The target was the ribosomal silencing factor RsfS from Acidobacteriota, or possibly one domain of it. Proteins of this family keep the two ribosomal subunits from joining.

Target sequence: MENVDLFVNTVINAAEDKKAENIEVLKVSDLTTIADFFVIMTGNSKVQNQAIADAIVEKAGKKGLFSVEGYDLAEWILLDYGSVIVHIFTPEKREFYDLESLWADAEKILKRDEN

Starting binder, a 124-residue nanobody: QVQLQESGGGLVQAGESLRLSCAASGGTSSIHRLGWFRQAPGKEREFVASIRRSDGNTYAMDFVKGRFTISRDNSKNTLYLQMNSLKPEDTAVYYCAAVDKEPYYSPSGLIEYWGQGTQVTVSS

The site on the target combined a largely helical stretch from Glu92 to Leu102 with the strand residues Glu69, Trp76 and Leu78. It offered aromatic surfaces, including Phe96 and Tyr97, among acidic groups such as Glu95 and the loop residue Asp98.

Numbering runs sequentially along each chain and follows no antibody scheme. All structures and binding effects described here were predicted, not measured.

## Ser50 to Asn

The Ser50 to Asn variant was predicted to bind far worse than the starting design. In the binder's CDR2, serine had rested against target Phe96, whereas asparagine yielded no reliable model of the complex. Its larger, more polar amide may have fitted poorly beside the ring.

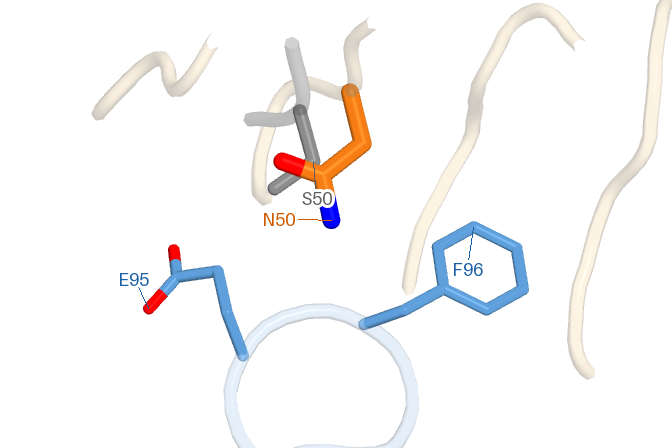
Ser50 to Asn near target Glu95 and Phe96, with the old side chain in gray, the new one in orange and target residues in blue. These views use one predicted model apiece and draw its polar contacts as dashes; the text follows the consensus of the predictions, so the two can differ.

## Ala97 to Tyr

Changing binder Ala97 to Tyr was expected to weaken binding. This CDR3 alanine only grazed target Phe96, and the tyrosine variant could not be placed with confidence. A light contact need not mean there is room for a ring.

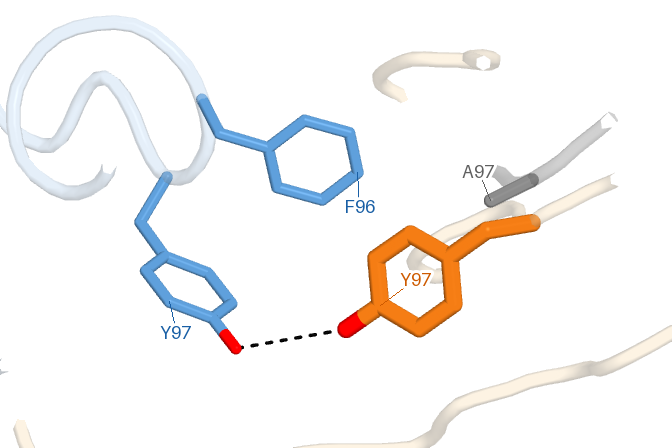
Ala97 to Tyr near target Phe96 and Tyr97.

## Asp100 to Gly

The Asp100 to Gly variant looked like a better binder in the predictions and became the best design so far. Neither residue at this CDR3 position made lasting contact with the target. Elsewhere, binder His32 gained a hydrogen bond to target Ser101, and binder Ala97 settled against target Phe96. Glycine may have let the loop relax, or losing a negative charge may have suited the acidic site.

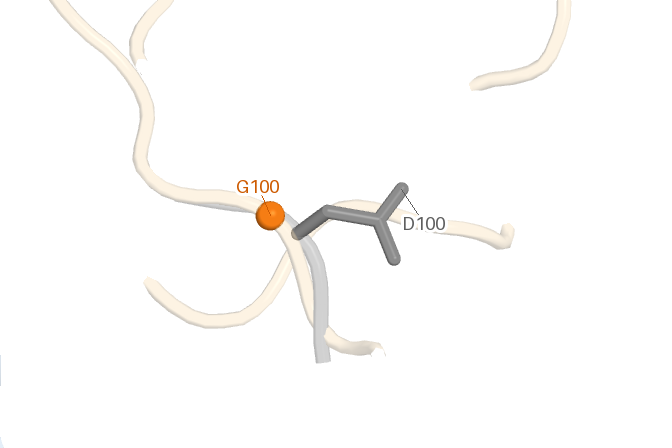
Asp100 to Gly, with no target residue near enough to draw.

## Ser106 to Phe

The Ser106 to Phe variant probably bound far worse than the best design so far. The binder's CDR3 serine had only brushed target Glu69, Trp76 and Leu78, and phenylalanine left the binding position uncertain. The ring may have crowded this part of the loop.

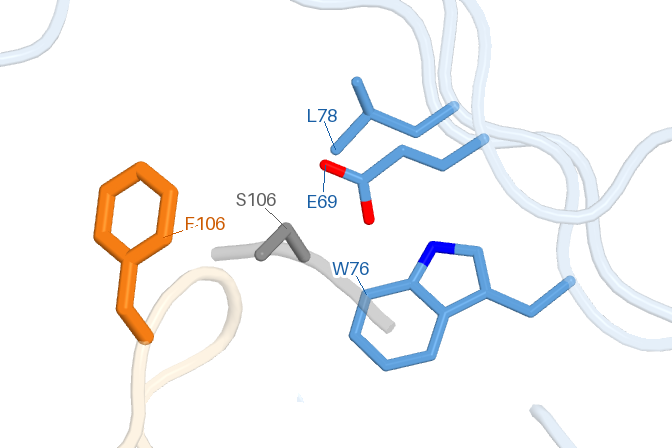
Ser106 to Phe, overlaid on the earlier design's pose, near target Glu69, Trp76 and Leu78.

## Ser108 to Ile

Giving the binder Ser108 to Ile was predicted to weaken binding greatly. This CDR3 serine had hydrogen-bonded to target Glu69 through both backbone and side chain. No dependable complex emerged with isoleucine, whose branched, nonpolar side chain was plausibly a poor neighbor for a carboxylate.

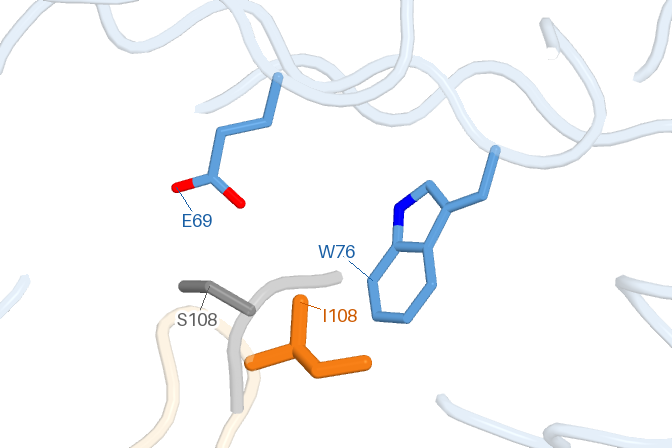
Ser108 to Ile, overlaid on the earlier design's pose, near target Glu69 and Trp76.

## Pro107 to Leu

The Pro107 to Leu variant looked much weaker in the models than the best design so far. The binder's CDR3 proline had nestled against target Glu69, Trp76 and Leu78, but leucine gave no convincing arrangement. Although hydrophobic, it lacks the ring that restrains proline's backbone, which may have shaped the loop.

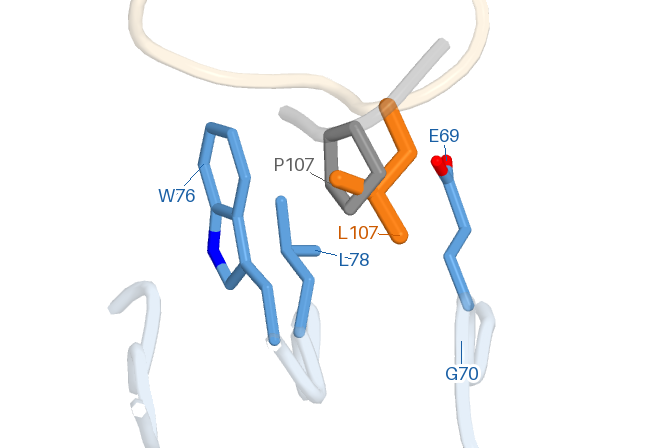
Pro107 to Leu near target Glu69, Gly70, Trp76 and Leu78.

## His32 to Phe

The His32 to Phe variant was predicted to bind less well. In the binder's CDR1, histidine had lain against target Asp98, Ser101 and Leu102, hydrogen-bonding to Ser101 and the Asp98 backbone. The phenylalanine variant had no reliable placement, suggesting that the ring's polar nitrogens mattered.

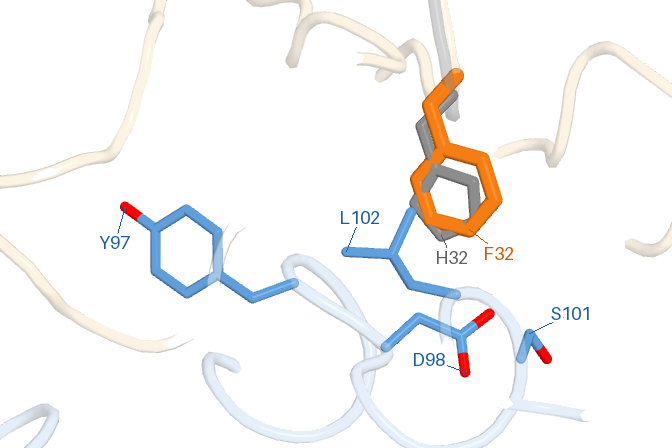
His32 to Phe near target Tyr97, Asp98, Ser101 and Leu102.

## Ser106 to Asp

With Ser106 changed to Asp, the binder was expected to bind far more weakly. Serine's glancing contacts with target Glu69, Trp76 and Leu78 again gave way to an uncertain complex. Repulsion from Glu69 was possible, but the similar result with phenylalanine suggested a broader need for a small, uncharged residue.

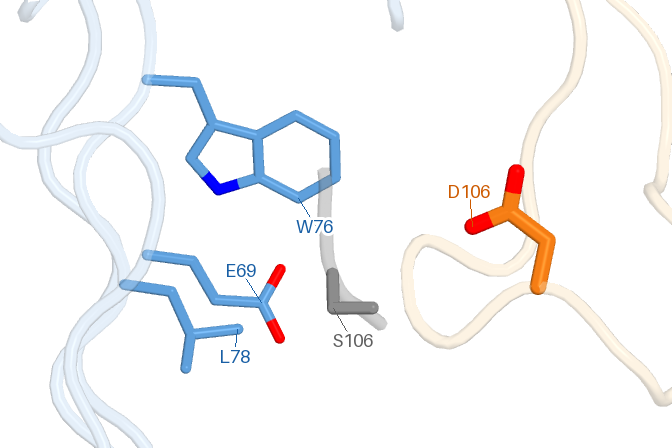
Ser106 to Asp, overlaid on the earlier design's pose, near target Glu69, Trp76 and Leu78.

## Ser108 to Asn

The Ser108 to Asn variant emerged as a far better predicted binder and became the best design so far. Asparagine kept the backbone hydrogen bond to target Glu69 and lay against that residue, giving up serine's side-chain bond. That bond was therefore dispensable, and the contrast with isoleucine may have reflected polarity or backbone preference.

Nearby CDR3 contacts also changed. Binder Tyr104 lost its contacts with target Trp76 and Leu99 and its hydrogen bond to the Tyr97 backbone. Binder Tyr105 took over that bond and pressed against Trp76 and Tyr97. This reseating of the loop may have accounted for much of the gain.

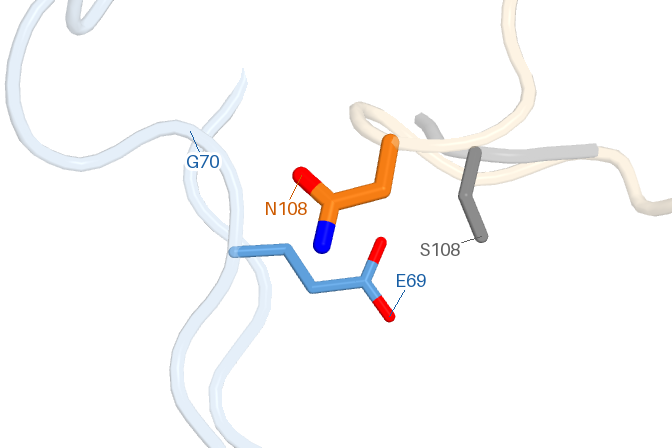
Ser108 to Asn near target Glu69 and Gly70.

## Pro107 to Ile

The Pro107 to Ile variant probably bound much worse than the new best design. Proline had fitted against target Glu69, Trp76 and Leu78, while isoleucine produced no trustworthy model. As with leucine, hydrophobicity alone seemed insufficient at this binder position.

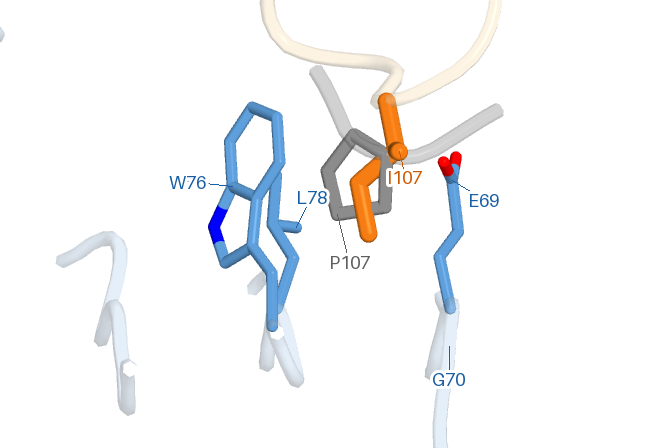
Pro107 to Ile near target Glu69, Gly70, Trp76 and Leu78.

## Pro107 to His

Changing binder Pro107 to His was predicted to cost a great deal of affinity. Histidine could in principle stack on target Trp76 or pair with Glu69, yet no credible arrangement replaced proline's packing there. All three replacements pointed to a need for proline's compact shape or rigid backbone.

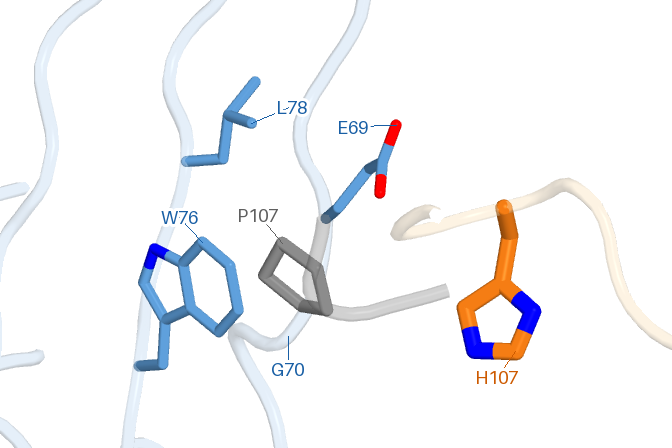
Pro107 to His, overlaid on the earlier design's pose, near target Glu69, Gly70, Trp76 and Leu78.

## Glu112 to Phe

The Glu112 to Phe variant looked far weaker in the predictions than the best design so far. This CDR3 glutamate of the binder had formed a salt bridge with target Lys93, and had both touched and hydrogen-bonded to target Tyr97. Phenylalanine can supply neither polar interaction, which may explain why its complex was unresolved.

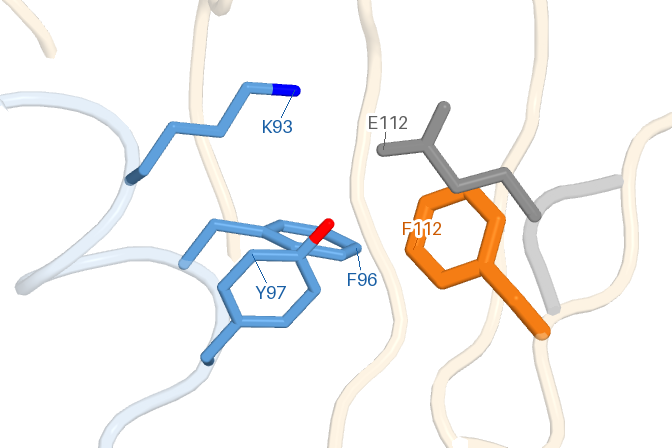
Glu112 to Phe near target Lys93, Phe96 and Tyr97.

## Leu110 to Glu

The Leu110 to Glu variant was predicted to bind far worse. The binder's CDR3 leucine had leaned on target Trp76 and Tyr97, and glutamate gave no reliable placement. Burying a charge against those rings would probably have been costly, since it means stripping away water.

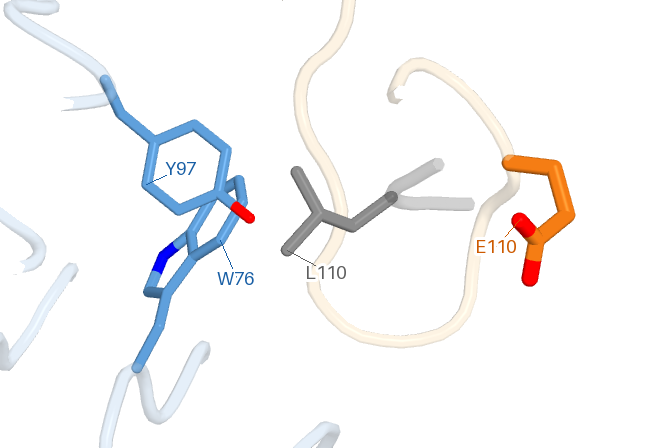
Leu110 to Glu near target Trp76 and Tyr97.

## Arg33 to Lys

Giving the binder Arg33 to Lys was expected to strengthen binding, and this variant became the best design so far. In CDR1, arginine had touched target Phe96 and Asp98 and formed a salt bridge with Asp98. Lysine kept these contacts, adding a salt bridge to Glu95 and hydrogen bonds to the Glu95 and Phe96 backbones. Its smaller charged tip may have fitted better among those oxygens.

Elsewhere, binder Phe47 reached target Glu95 and binder Pro107 reached target Gly70, while binder His32 lost its hydrogen bond to target Ser101.

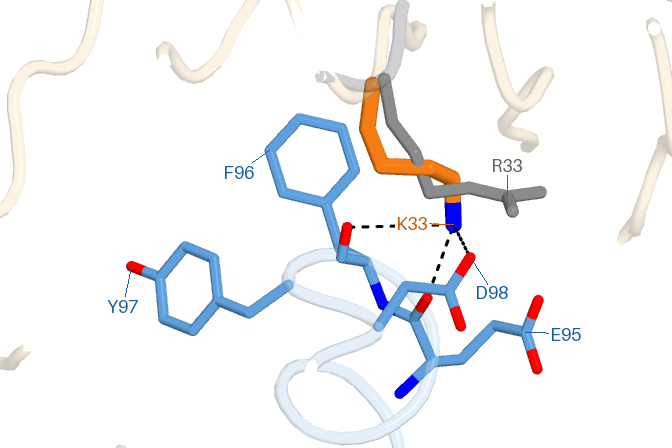
Arg33 to Lys near target Glu95, Phe96, Tyr97 and Asp98.

## Tyr105 to Asp

The Tyr105 to Asp variant looked much weaker in the models than the best design so far. The binder's CDR3 tyrosine had sat against target Trp76, Tyr97, Leu99 and Leu102 and hydrogen-bonded to the Tyr97 backbone. Aspartate made no lasting contact, and the binder shifted.

Binder Lys33 and Ser50 lost their packing against target Phe96, and binder Ser106 lost a hydrogen bond to target Glu69. Binder Glu44 gained a salt bridge with target Lys46 but came near the like-charged Glu75. The tyrosine had apparently anchored the whole arrangement.

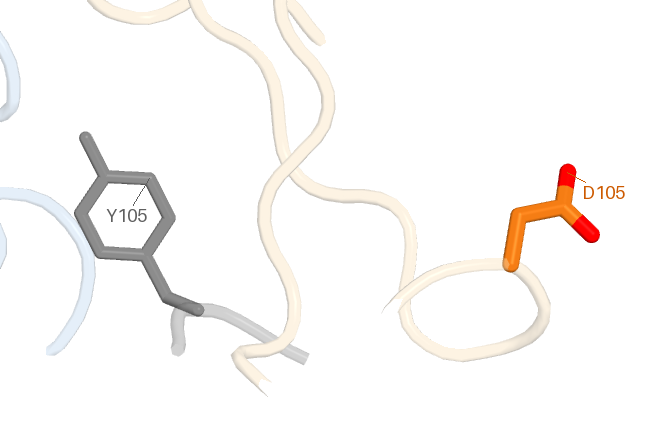
Tyr105 to Asp, with the old binder overlaid on the new pose and no target residue near enough to draw.

## Glu112 to Asp

The Glu112 to Asp variant probably bound far worse. Aspartate kept the charge but only grazed target Tyr97, losing glutamate's hydrogen bond to it and the salt bridge to target Lys93. New contacts from binder His32 to target Ser101 and binder Tyr104 to target Ile34 evidently did not compensate. Together with the phenylalanine variant, this suggested that both charge and reach mattered.

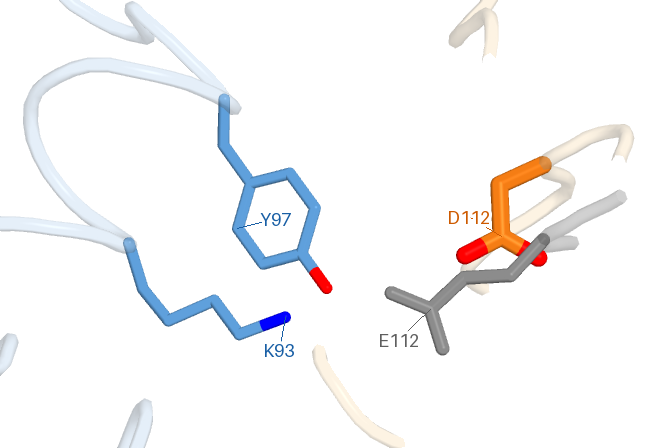
Glu112 to Asp near target Lys93 and Tyr97.

## The final design

The best design overall carried Asp100 to Gly, Ser108 to Asn and Arg33 to Lys. It was predicted to bind far better than the start, with a confidently modelled interface.

Final sequence: QVQLQESGGGLVQAGESLRLSCAASGGTSSIHKLGWFRQAPGKEREFVASIRRSDGNTYAMDFVKGRFTISRDNSKNTLYLQMNSLKPEDTAVYYCAAVGKEPYYSPNGLIEYWGQGTQVTVSS

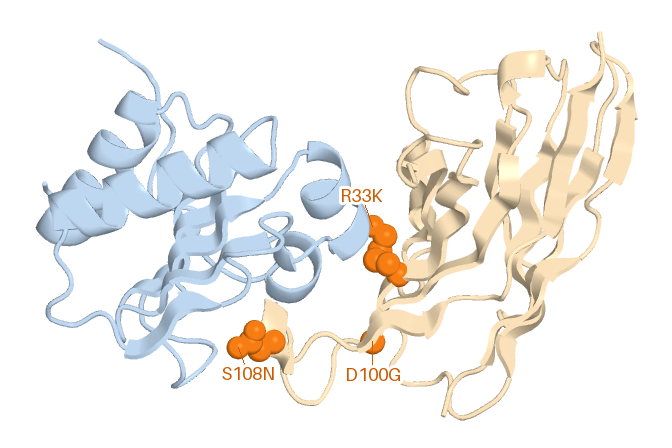
The final complex, with the target in pale blue, the binder in pale orange and side chains that differ from the start as orange spheres.

## What the predictions favored for this target

The predictions favored hydrophobic cover for the target's aromatic residues. Binder Tyr105 and Leu110 met target Tyr97, while Tyr105 and the rigid Pro107 met Trp76. Around target Phe96, the binder's small Ser50 and Ala97 were preferred to larger replacements, alongside Phe37, Phe47 and Val99, which were never varied.

Polar partners needed the right shape and length. The models favored binder Lys33 for target Glu95 and Asp98, His32 for the Asp98 backbone, and a full-length Glu112 for Lys93 and Tyr97. Beside target Glu69, they preferred the binder's neutral, polar Ser106 and Asn108, while glycine suited binder position 100, away from direct contact.

On the binder, the predictions argued against added bulk at 50, 97 and 106, acidic residues at 105, 106 and 110, nonpolar replacements at 32, 108 and 112, shortening Glu112, and replacing Pro107.